# Editing a nanobody against a putative restriction endonuclease domain

The target is a putative restriction endonuclease domain-containing protein from Gammaproteobacteria: MNELIEEIETDESDEVREMPSRNHSFTQARITCLFSNDERFSPFVELSLDVSQMELSQFGLKIKDEIIPDICLYPNSVGFNDDEDELKMQEMPLLAVEIISPKQAISDILAKFKAYFALGIKSCWLVVPPIKTVAVYSQPSHYKTFVMDMTEVIDEVMDIRLPIQKIFR

The starting binder is a nanobody of 116 residues: QLQLVESGGGLVQAGGSMRLSCAASGTFDINQMGWHRQAPGKQRELVAKIANEYKRYDDSVKGRFTISRDNTKNTVYLQMNSLKVEDTAVYYCAADLNTYTGEYYWGQGTQVTVSS

The two are predicted to dock like this:
Amino acid sequence: MNELIEEIETDESDEVREMPSRNHSFTQARITCLFSNDERFSPFVELSLDVSQMELSQFGLKIKDEIIPDICLYPNSVGFNDDEDELKMQEMPLLAVEIISPKQAISDILAKFKAYFALGIKSCWLVVPPIKTVAVYSQPSHYKTFVMDMTEVIDEVMDIRLPIQKIFR
Amino acid sequence: QLQLVESGGGLVQAGGSMRLSCAASGTFDINQMGWHRQAPGKQRELVAKIANEYKRYDDSVKGRFTISRDNTKNTVYLQMNSLKVEDTAVYYCAADLNTYTGEYYWGQGTQVTVSS
Repeated sequence: MNELIEEIETDESDEVREMPSRNHSFTQARITCLFSNDERFSPFVELSLDVSQMELSQFGLKIKDEIIPDICLYPNSVGFNDDEDELKMQEMPLLAVEIISPKQAISDILAKFKAYFALGIKSCWLVVPPIKTVAVYSQPSHYKTFVMDMTEVIDEVMDIRLPIQKIFR
Repeated sequence: QLQLVESGGGLVQAGGSMRLSCAASGTFDINQMGWHRQAPGKQRELVAKIANEYKRYDDSVKGRFTISRDNTKNTVYLQMNSLKVEDTAVYYCAADLNTYTGEYYWGQGTQVTVSS
């Protein structure tokens, strides 16, 4: 007599990812809209990046074939493609954004940042809605923090300046 | 302006080995370096690239080629083992600067010819 209900095999890691909360989703939409005003870049949301040749366990990540930033930026030459609709991008973006959700640990996001920088992504943003804060990383160990009583989020590597008060309102 | 100088190409028998080198000039902040190749009548394709310590290879060379980088000299190497006739191409060094553009800088290329 076997009463075992085999629940889930593969893909569970991607689907078990915490679903976006209200504030995560709101903040993601705001930042994406602000990025869209900069004609130098093409913003993407929830785009799968091909990391099949990287051993992510060295960073404490359980991801095997893809990693998915909340938002990423490519040069404006990368956009909608009439001829090819890639499921996983082999070319890495210039910038990746991670927005923390209520049950997510910052250490998990920083582990993703180590992977992003190893892949050649040039800048990573940690966005923390509960304290209305953006940390801009130019290296895994180097960041600058921007808060609501400042005027702008500044990314010197990407030459980006965004009005911080438009991100969290 | 960033300049890339390749060396090490030439003629080699199938099954042989060859090592390519590429040195980057100046004090530029280089994000990643790599090798691309272009066979006659074909488009330029990625062979291998390295960012920090992470390496990515085209499937056709994985297990046979090894990319490495000496960050103190801004020099990238490609060790090519078990060479095949289809590896015959012009090999180009490529580099990406740590700035908002996504455009690669290219060397002039070095010919690799693998004879049967």

Residues are numbered sequentially along each chain, not by an antibody scheme. Every structure and every change in binding here is predicted, not measured.

The site on the target includes a helical patch, F117, A118 and L119, followed by a loop carrying G120 and K122. The binder's CDR2 meets that patch and reaches the target loops around Q53 and E91. CDR1 touches target G120, while CDR3 gathers around target K122 and rests the binder's Y100 against target F41 and M158. Each step edits the running best, which begins as the starting binder.

## CDR2 and CDR3 around the target's helix and K122

Step 1. If the binder is given E53L/N98V, it is predicted to bind the target better. E53 has no stable contact, whereas L53 rests against target A118, whose small nonpolar side chain suits leucine more than a charged glutamate. Position 98 only grazes target K122 and V157, before and after. Elsewhere, Y100 gains contact with target L94, and R56 loses its salt bridge to target D50. The leucine is a plausible source of the gain, but the edits are not tested apart. Both carry forward.

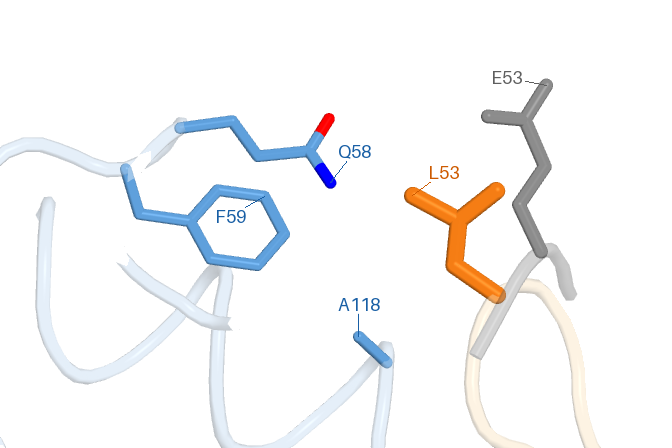
E53L near target Q58, F59 and A118, with the old side chain gray, the new one orange and target residues blue. Each close-up shows one of several predicted models, with close polar atoms joined by dashes; only those that persist from model to model count as bonds in the text.

Step 2. If we introduce Y54S/V98D, we can expect far looser binding. In the running best, the Y54 ring lies against target M54 and L119. Serine removes that broad surface, and aspartate puts a charge where V98 skims the target. Either could be costly, but the variant cannot be placed reliably on the target, so its contacts are unknown. Neither edit is kept.

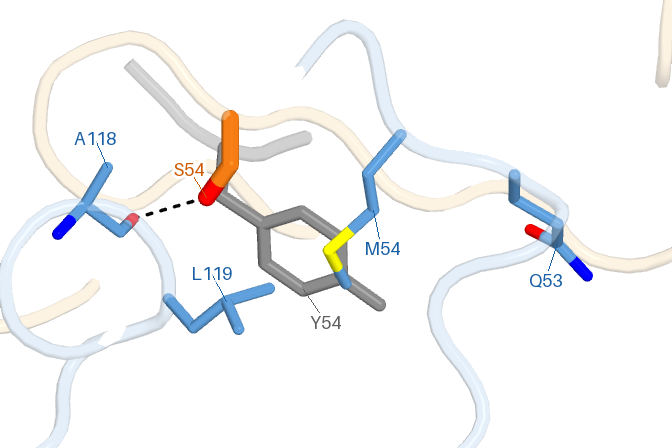
Y54S beside target Q53, M54, A118 and L119.

Step 3. N31H/T99I/Y104L, compared with the running best, produces tighter predicted binding. H31 preserves the asparagine's hydrogen bond to the backbone of target G120 and lies against both G120 and K122. Histidine can offer a polar atom and a flat ring at once, which may suit this loop. I99 only brushes the target, and position 104 makes no lasting contact as either residue. The V98 backbone also gains a hydrogen bond to target K122. The edits carry forward as a group, with their separate effects unresolved.

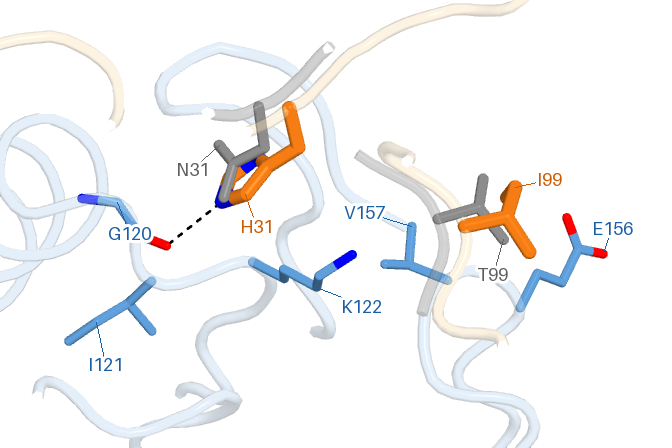
N31H and T99I with target G120, I121, K122, E156 and V157.

Step 4. Given N52D/D96F, the binder is expected to bind far worse. N52 hydrogen-bonds to the backbone of target F117 and touches target A118, while D96 forms a salt bridge with target K122. Aspartate lacks the amide that lets asparagine donate a hydrogen bond, and phenylalanine cannot form a salt bridge. No dependable pose emerges, so these explanations rest on the old contacts alone. The running best stands.

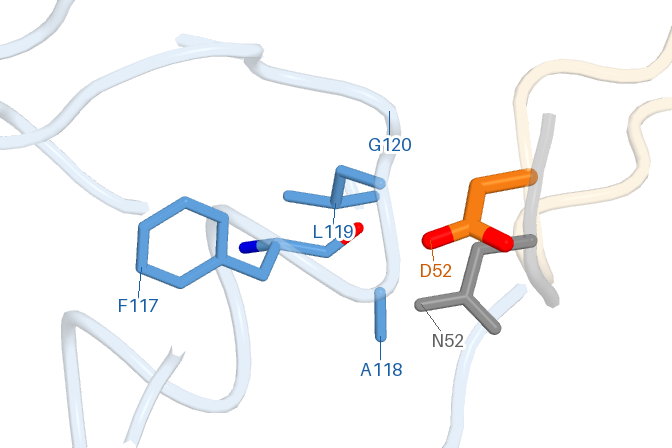
N52D alongside target F117, A118, L119 and G120.

## CDR1 and the CDR2 surface

Step 5. If we introduce Q32A, the prediction is tighter binding. Neither glutamine nor alanine holds a contact with the target here, so direct contacts do not explain the result. The differences appear in CDR2: L53 takes over from Y54 against target M54, Y54 meets target Q53, and the K55 backbone hydrogen-bonds to that same glutamine. A smaller side chain in CDR1 may let the neighbouring loop settle differently. Q32A joins the running best.

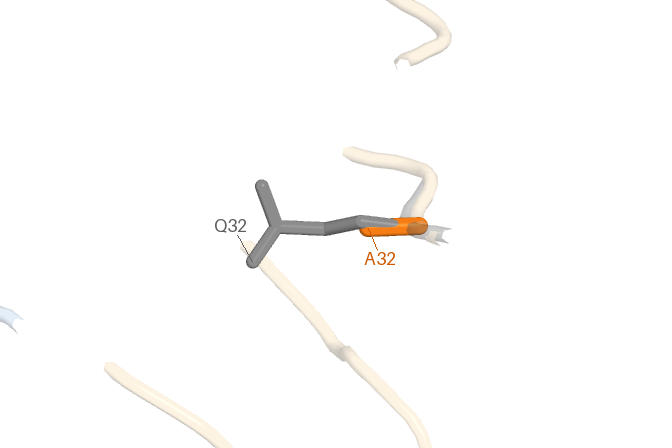
Q32A, with no target residue near enough to be drawn.

Step 6. Compared with the running best, K49Y/Y54A produces looser modelled binding. Tyrosine at 49 gives up the lysine's salt bridge to target E91 and finds no replacement. A54 keeps the backbone hydrogen bond to target A118 and still touches target L119, but loses the tyrosine's reach to target Q53, Q90 and M92. The salt bridge from R56 to target E91 disappears too. Lost charge pairing and lost surface could both contribute, and the pair is dropped.

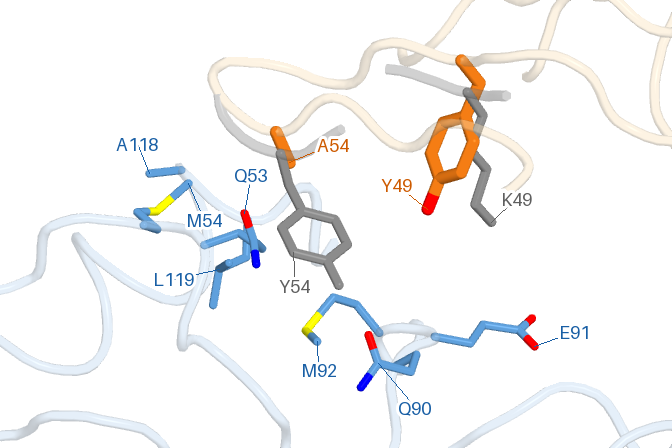
Y54A and K49Y among target Q53, M54, Q90, E91, M92, A118 and L119.

Step 7. If the binder receives H31L/A51I/Y54N, it is predicted to bind far worse. L31 still touches target G120, but its side chain cannot hydrogen-bond. N54 contacts only target M54, in place of the tyrosine's wide network. I51 does press more closely on target L119 and G120 than alanine does, yet neighbouring N52 loses its hold on target F117 and A118. The added nonpolar contact apparently cannot make up for these losses. None of the edits is retained.

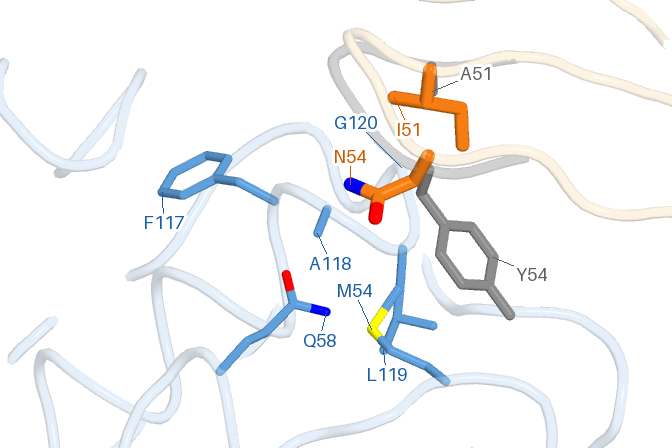
Y54N and A51I near target M54, Q58 and F117 to G120, with the old binder laid onto the new pose.

Step 8. If we introduce K55P, we should expect much looser binding. K55 hydrogen-bonds to target Q53 through its backbone, while P55 has no persistent contact. Proline lacks a backbone NH and restricts the shape of the chain, either of which could break that bond. The disturbance spreads: L53 leaves target M54 and A118, and Y54 slips from target Q53 to M54. Even a contact made by the backbone can depend on the side chain. K55 stays.

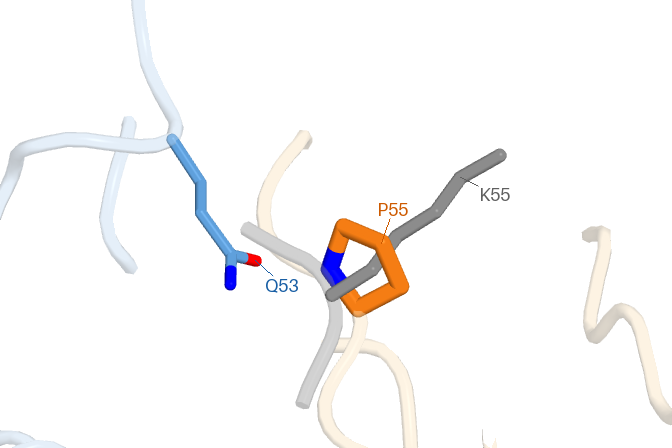
K55P next to target Q53.

Step 9. H31V/I99V, set against the running best, produces looser predicted binding. Like leucine earlier, V31 touches target G120 but loses the hydrogen bond to it and the contact with target K122. V99, like I99, only skims the surface. Backbone hydrogen bonds from Y54 to target A118 and from V98 to target K122 also go. This suggests that position 31 benefits from a hydrogen-bonding side chain, although it is never edited alone. Both edits are set aside.

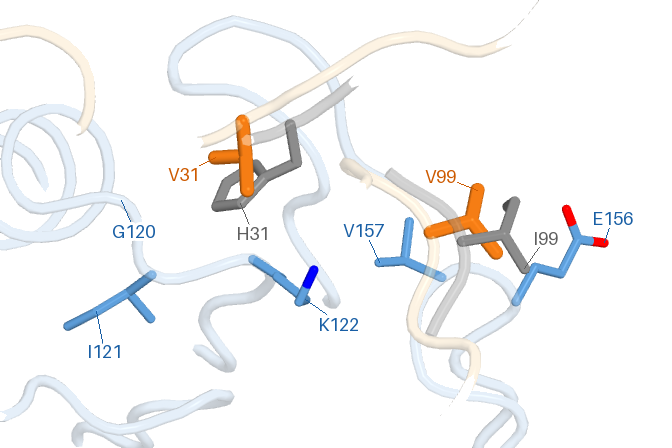
H31V and I99V with target G120, I121, K122, E156 and V157.

Step 10. With L53F, the binder is expected to bind the target far worse. Leucine fits against target M54 and A118 while its backbone hydrogen-bonds to that of A118. Phenylalanine lies against target F117 and A118 without that bond, the binder shifts, and N52 loses its own bond to target F117. Both side chains are hydrophobic, so the likely problem is the size and shape of the ring. L53 remains.

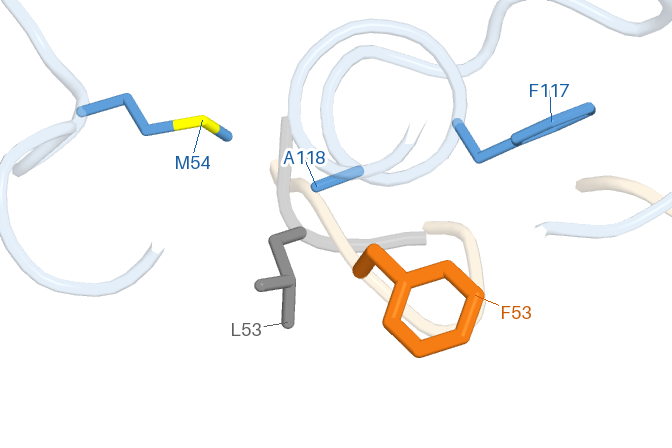
L53F beside target M54, F117 and A118.

## The CDR3 backbone and the two tyrosines

Step 11. If we introduce V98P/I99N, we see far looser computed binding. In the running best, the V98 backbone hydrogen-bonds to target K122, and I99 lightly brushes target K122, E156 and V157. Proline constrains the loop, and asparagine makes a nonpolar position polar. The variant's placement is too uncertain to show which change matters, and the pair is discarded.

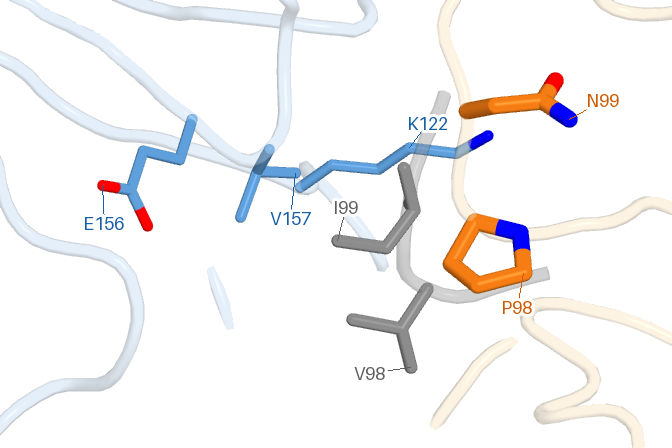
I99N and V98P near target K122, E156 and V157.

Step 12. Y54R, compared with the running best, produces looser predicted binding. Arginine reproduces much of what tyrosine does, touching target M92 and L119 and keeping the bonds to the backbones of target Q90 and A118. It even adds a hydrogen bond to the backbone of target D50. However, both position 54 and K55 lose contact with target Q53. A rigid, neutral ring seems to suit this spot better than a flexible, charged chain, and Y54 is retained.

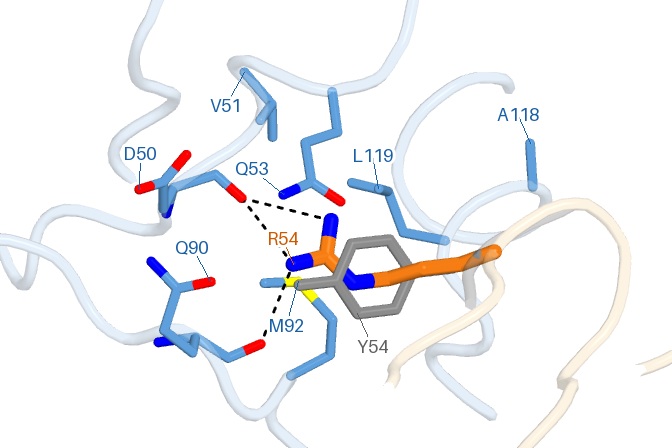
Y54R among target D50, V51, Q53, Q90, M92, A118 and L119.

Step 13. If the binder is given L53Q/V98Y/Y100D, it is predicted to bind far worse. Y100 lies against the hydrophobic target residues F41, L94 and M158, and its backbone pairs with that of target V157. Aspartate, small and charged, trades all of this for a backbone hydrogen bond to target K122. Y98 loses the valine's bond to that lysine, and glutamine at 53 keeps target A118 but loses target M54. Uncovering hydrophobic surface is a reasonable explanation, though no single edit can be blamed. The running best is unchanged.

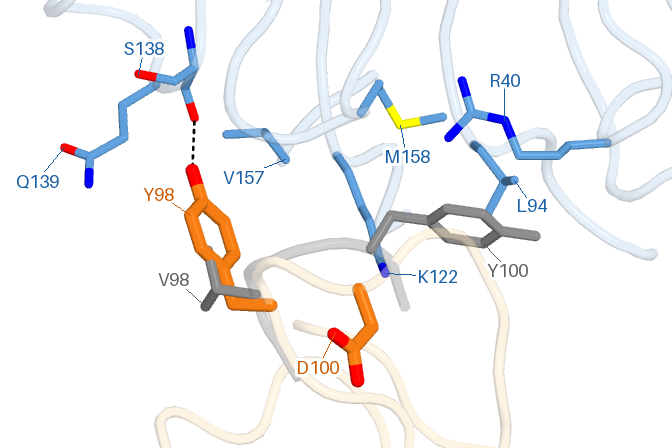
Y100D and V98Y with target R40, L94, K122, V157 and M158.

Step 14. If we introduce V98P alone, we can expect roughly steady binding. P98 keeps the backbone hydrogen bond to target K122, presumably through its carbonyl oxygen, which proline still offers. The large loss in step 11 therefore points to I99N, alone or in combination with the proline. The contrast with K55P shows how much tolerance for proline depends on position. With no clear gain, V98 stays.

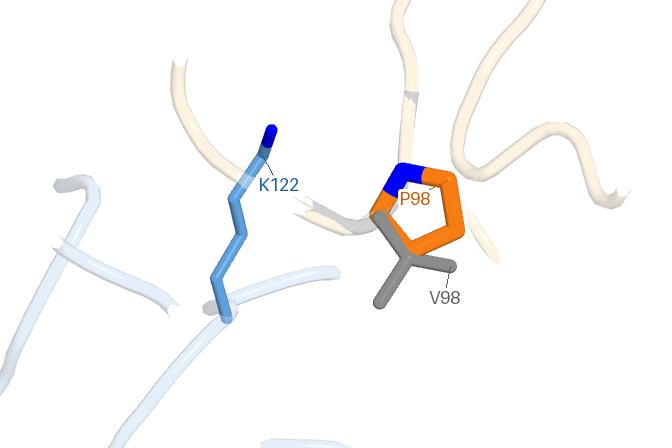
V98P next to target K122.

Step 15. Relative to the running best, L53G/R56L/T101D produces much looser modelled binding. Glycine gives up the leucine's contacts with target M54 and A118. L56 cannot keep the arginine's salt bridge to target E91 and lies against target M54 and L119 instead. Position 101 has no stable contact before or after. The binder shifts, and K49 also loses target E91, suggesting that the removed packing and charge help hold CDR2 in place. These edits are not kept.

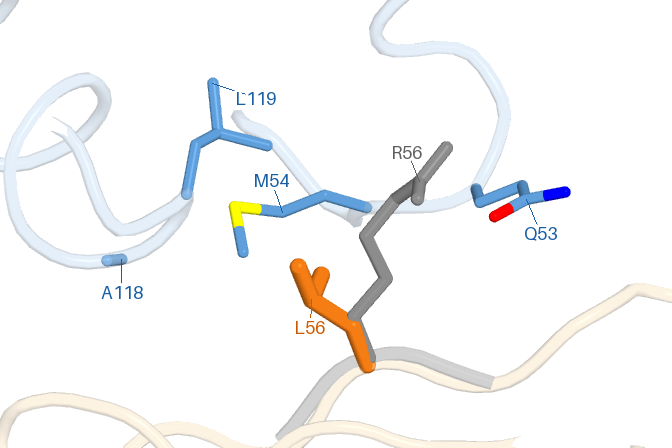
R56L near target Q53, M54, A118 and L119, with the old binder laid onto the new pose.

## The whole interface

The overall best design carries N31H/Q32A/E53L/N98V/T99I/Y104L. It is predicted to bind far better than the starting binder, and its interface is modelled with confidence.

Its sequence is: QLQLVESGGGLVQAGGSMRLSCAASGTFDIHAMGWHRQAPGKQRELVAKIANLYKRYDDSVKGRFTISRDNTKNTVYLQMNSLKVEDTAVYYCAADLVIYTGELYWGQGTQVTVSS

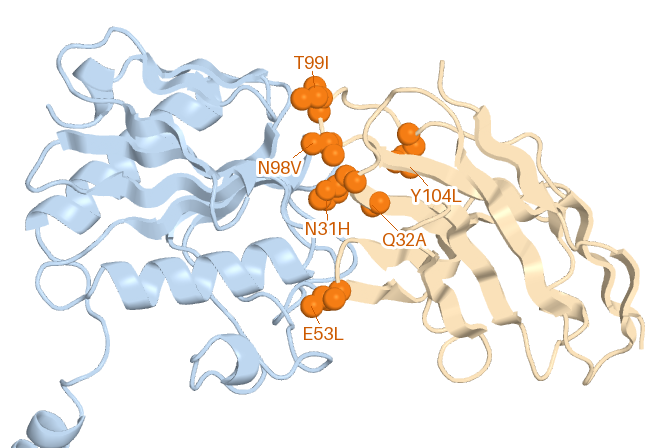
The whole final complex, with the target pale blue, the binder pale orange and side chains that differ from the start as orange spheres.

The predictions favor a closely fitted CDR2. That means a hydrogen-bond donor at 52 for the backbone of target F117, leucine at 53 against target M54 and A118, and tyrosine at 54 spanning target Q53, M92 and L119. Position 55 should leave its backbone free to bond with target Q53, with positive side chains at 49 and 56 facing target E91.

In CDR1, they favor a hydrogen-bonding residue such as histidine at 31 and a small alanine at 32. In CDR3, they favor an acid at 96 for target K122, backbone bonds from 97 and 98 to that lysine, and an aromatic ring at 100 against target F41, L94 and M158. Single edits support the preferences at 32, 53, 54 and 55, while the others are inferred from contacts and combined edits.

Position 98 accepts valine or proline. The predictions argue against proline at 55, phenylalanine at 53, replacing either interface tyrosine and, less certainly, asparagine at 99 or giving up the salt bridges to target E91 and K122.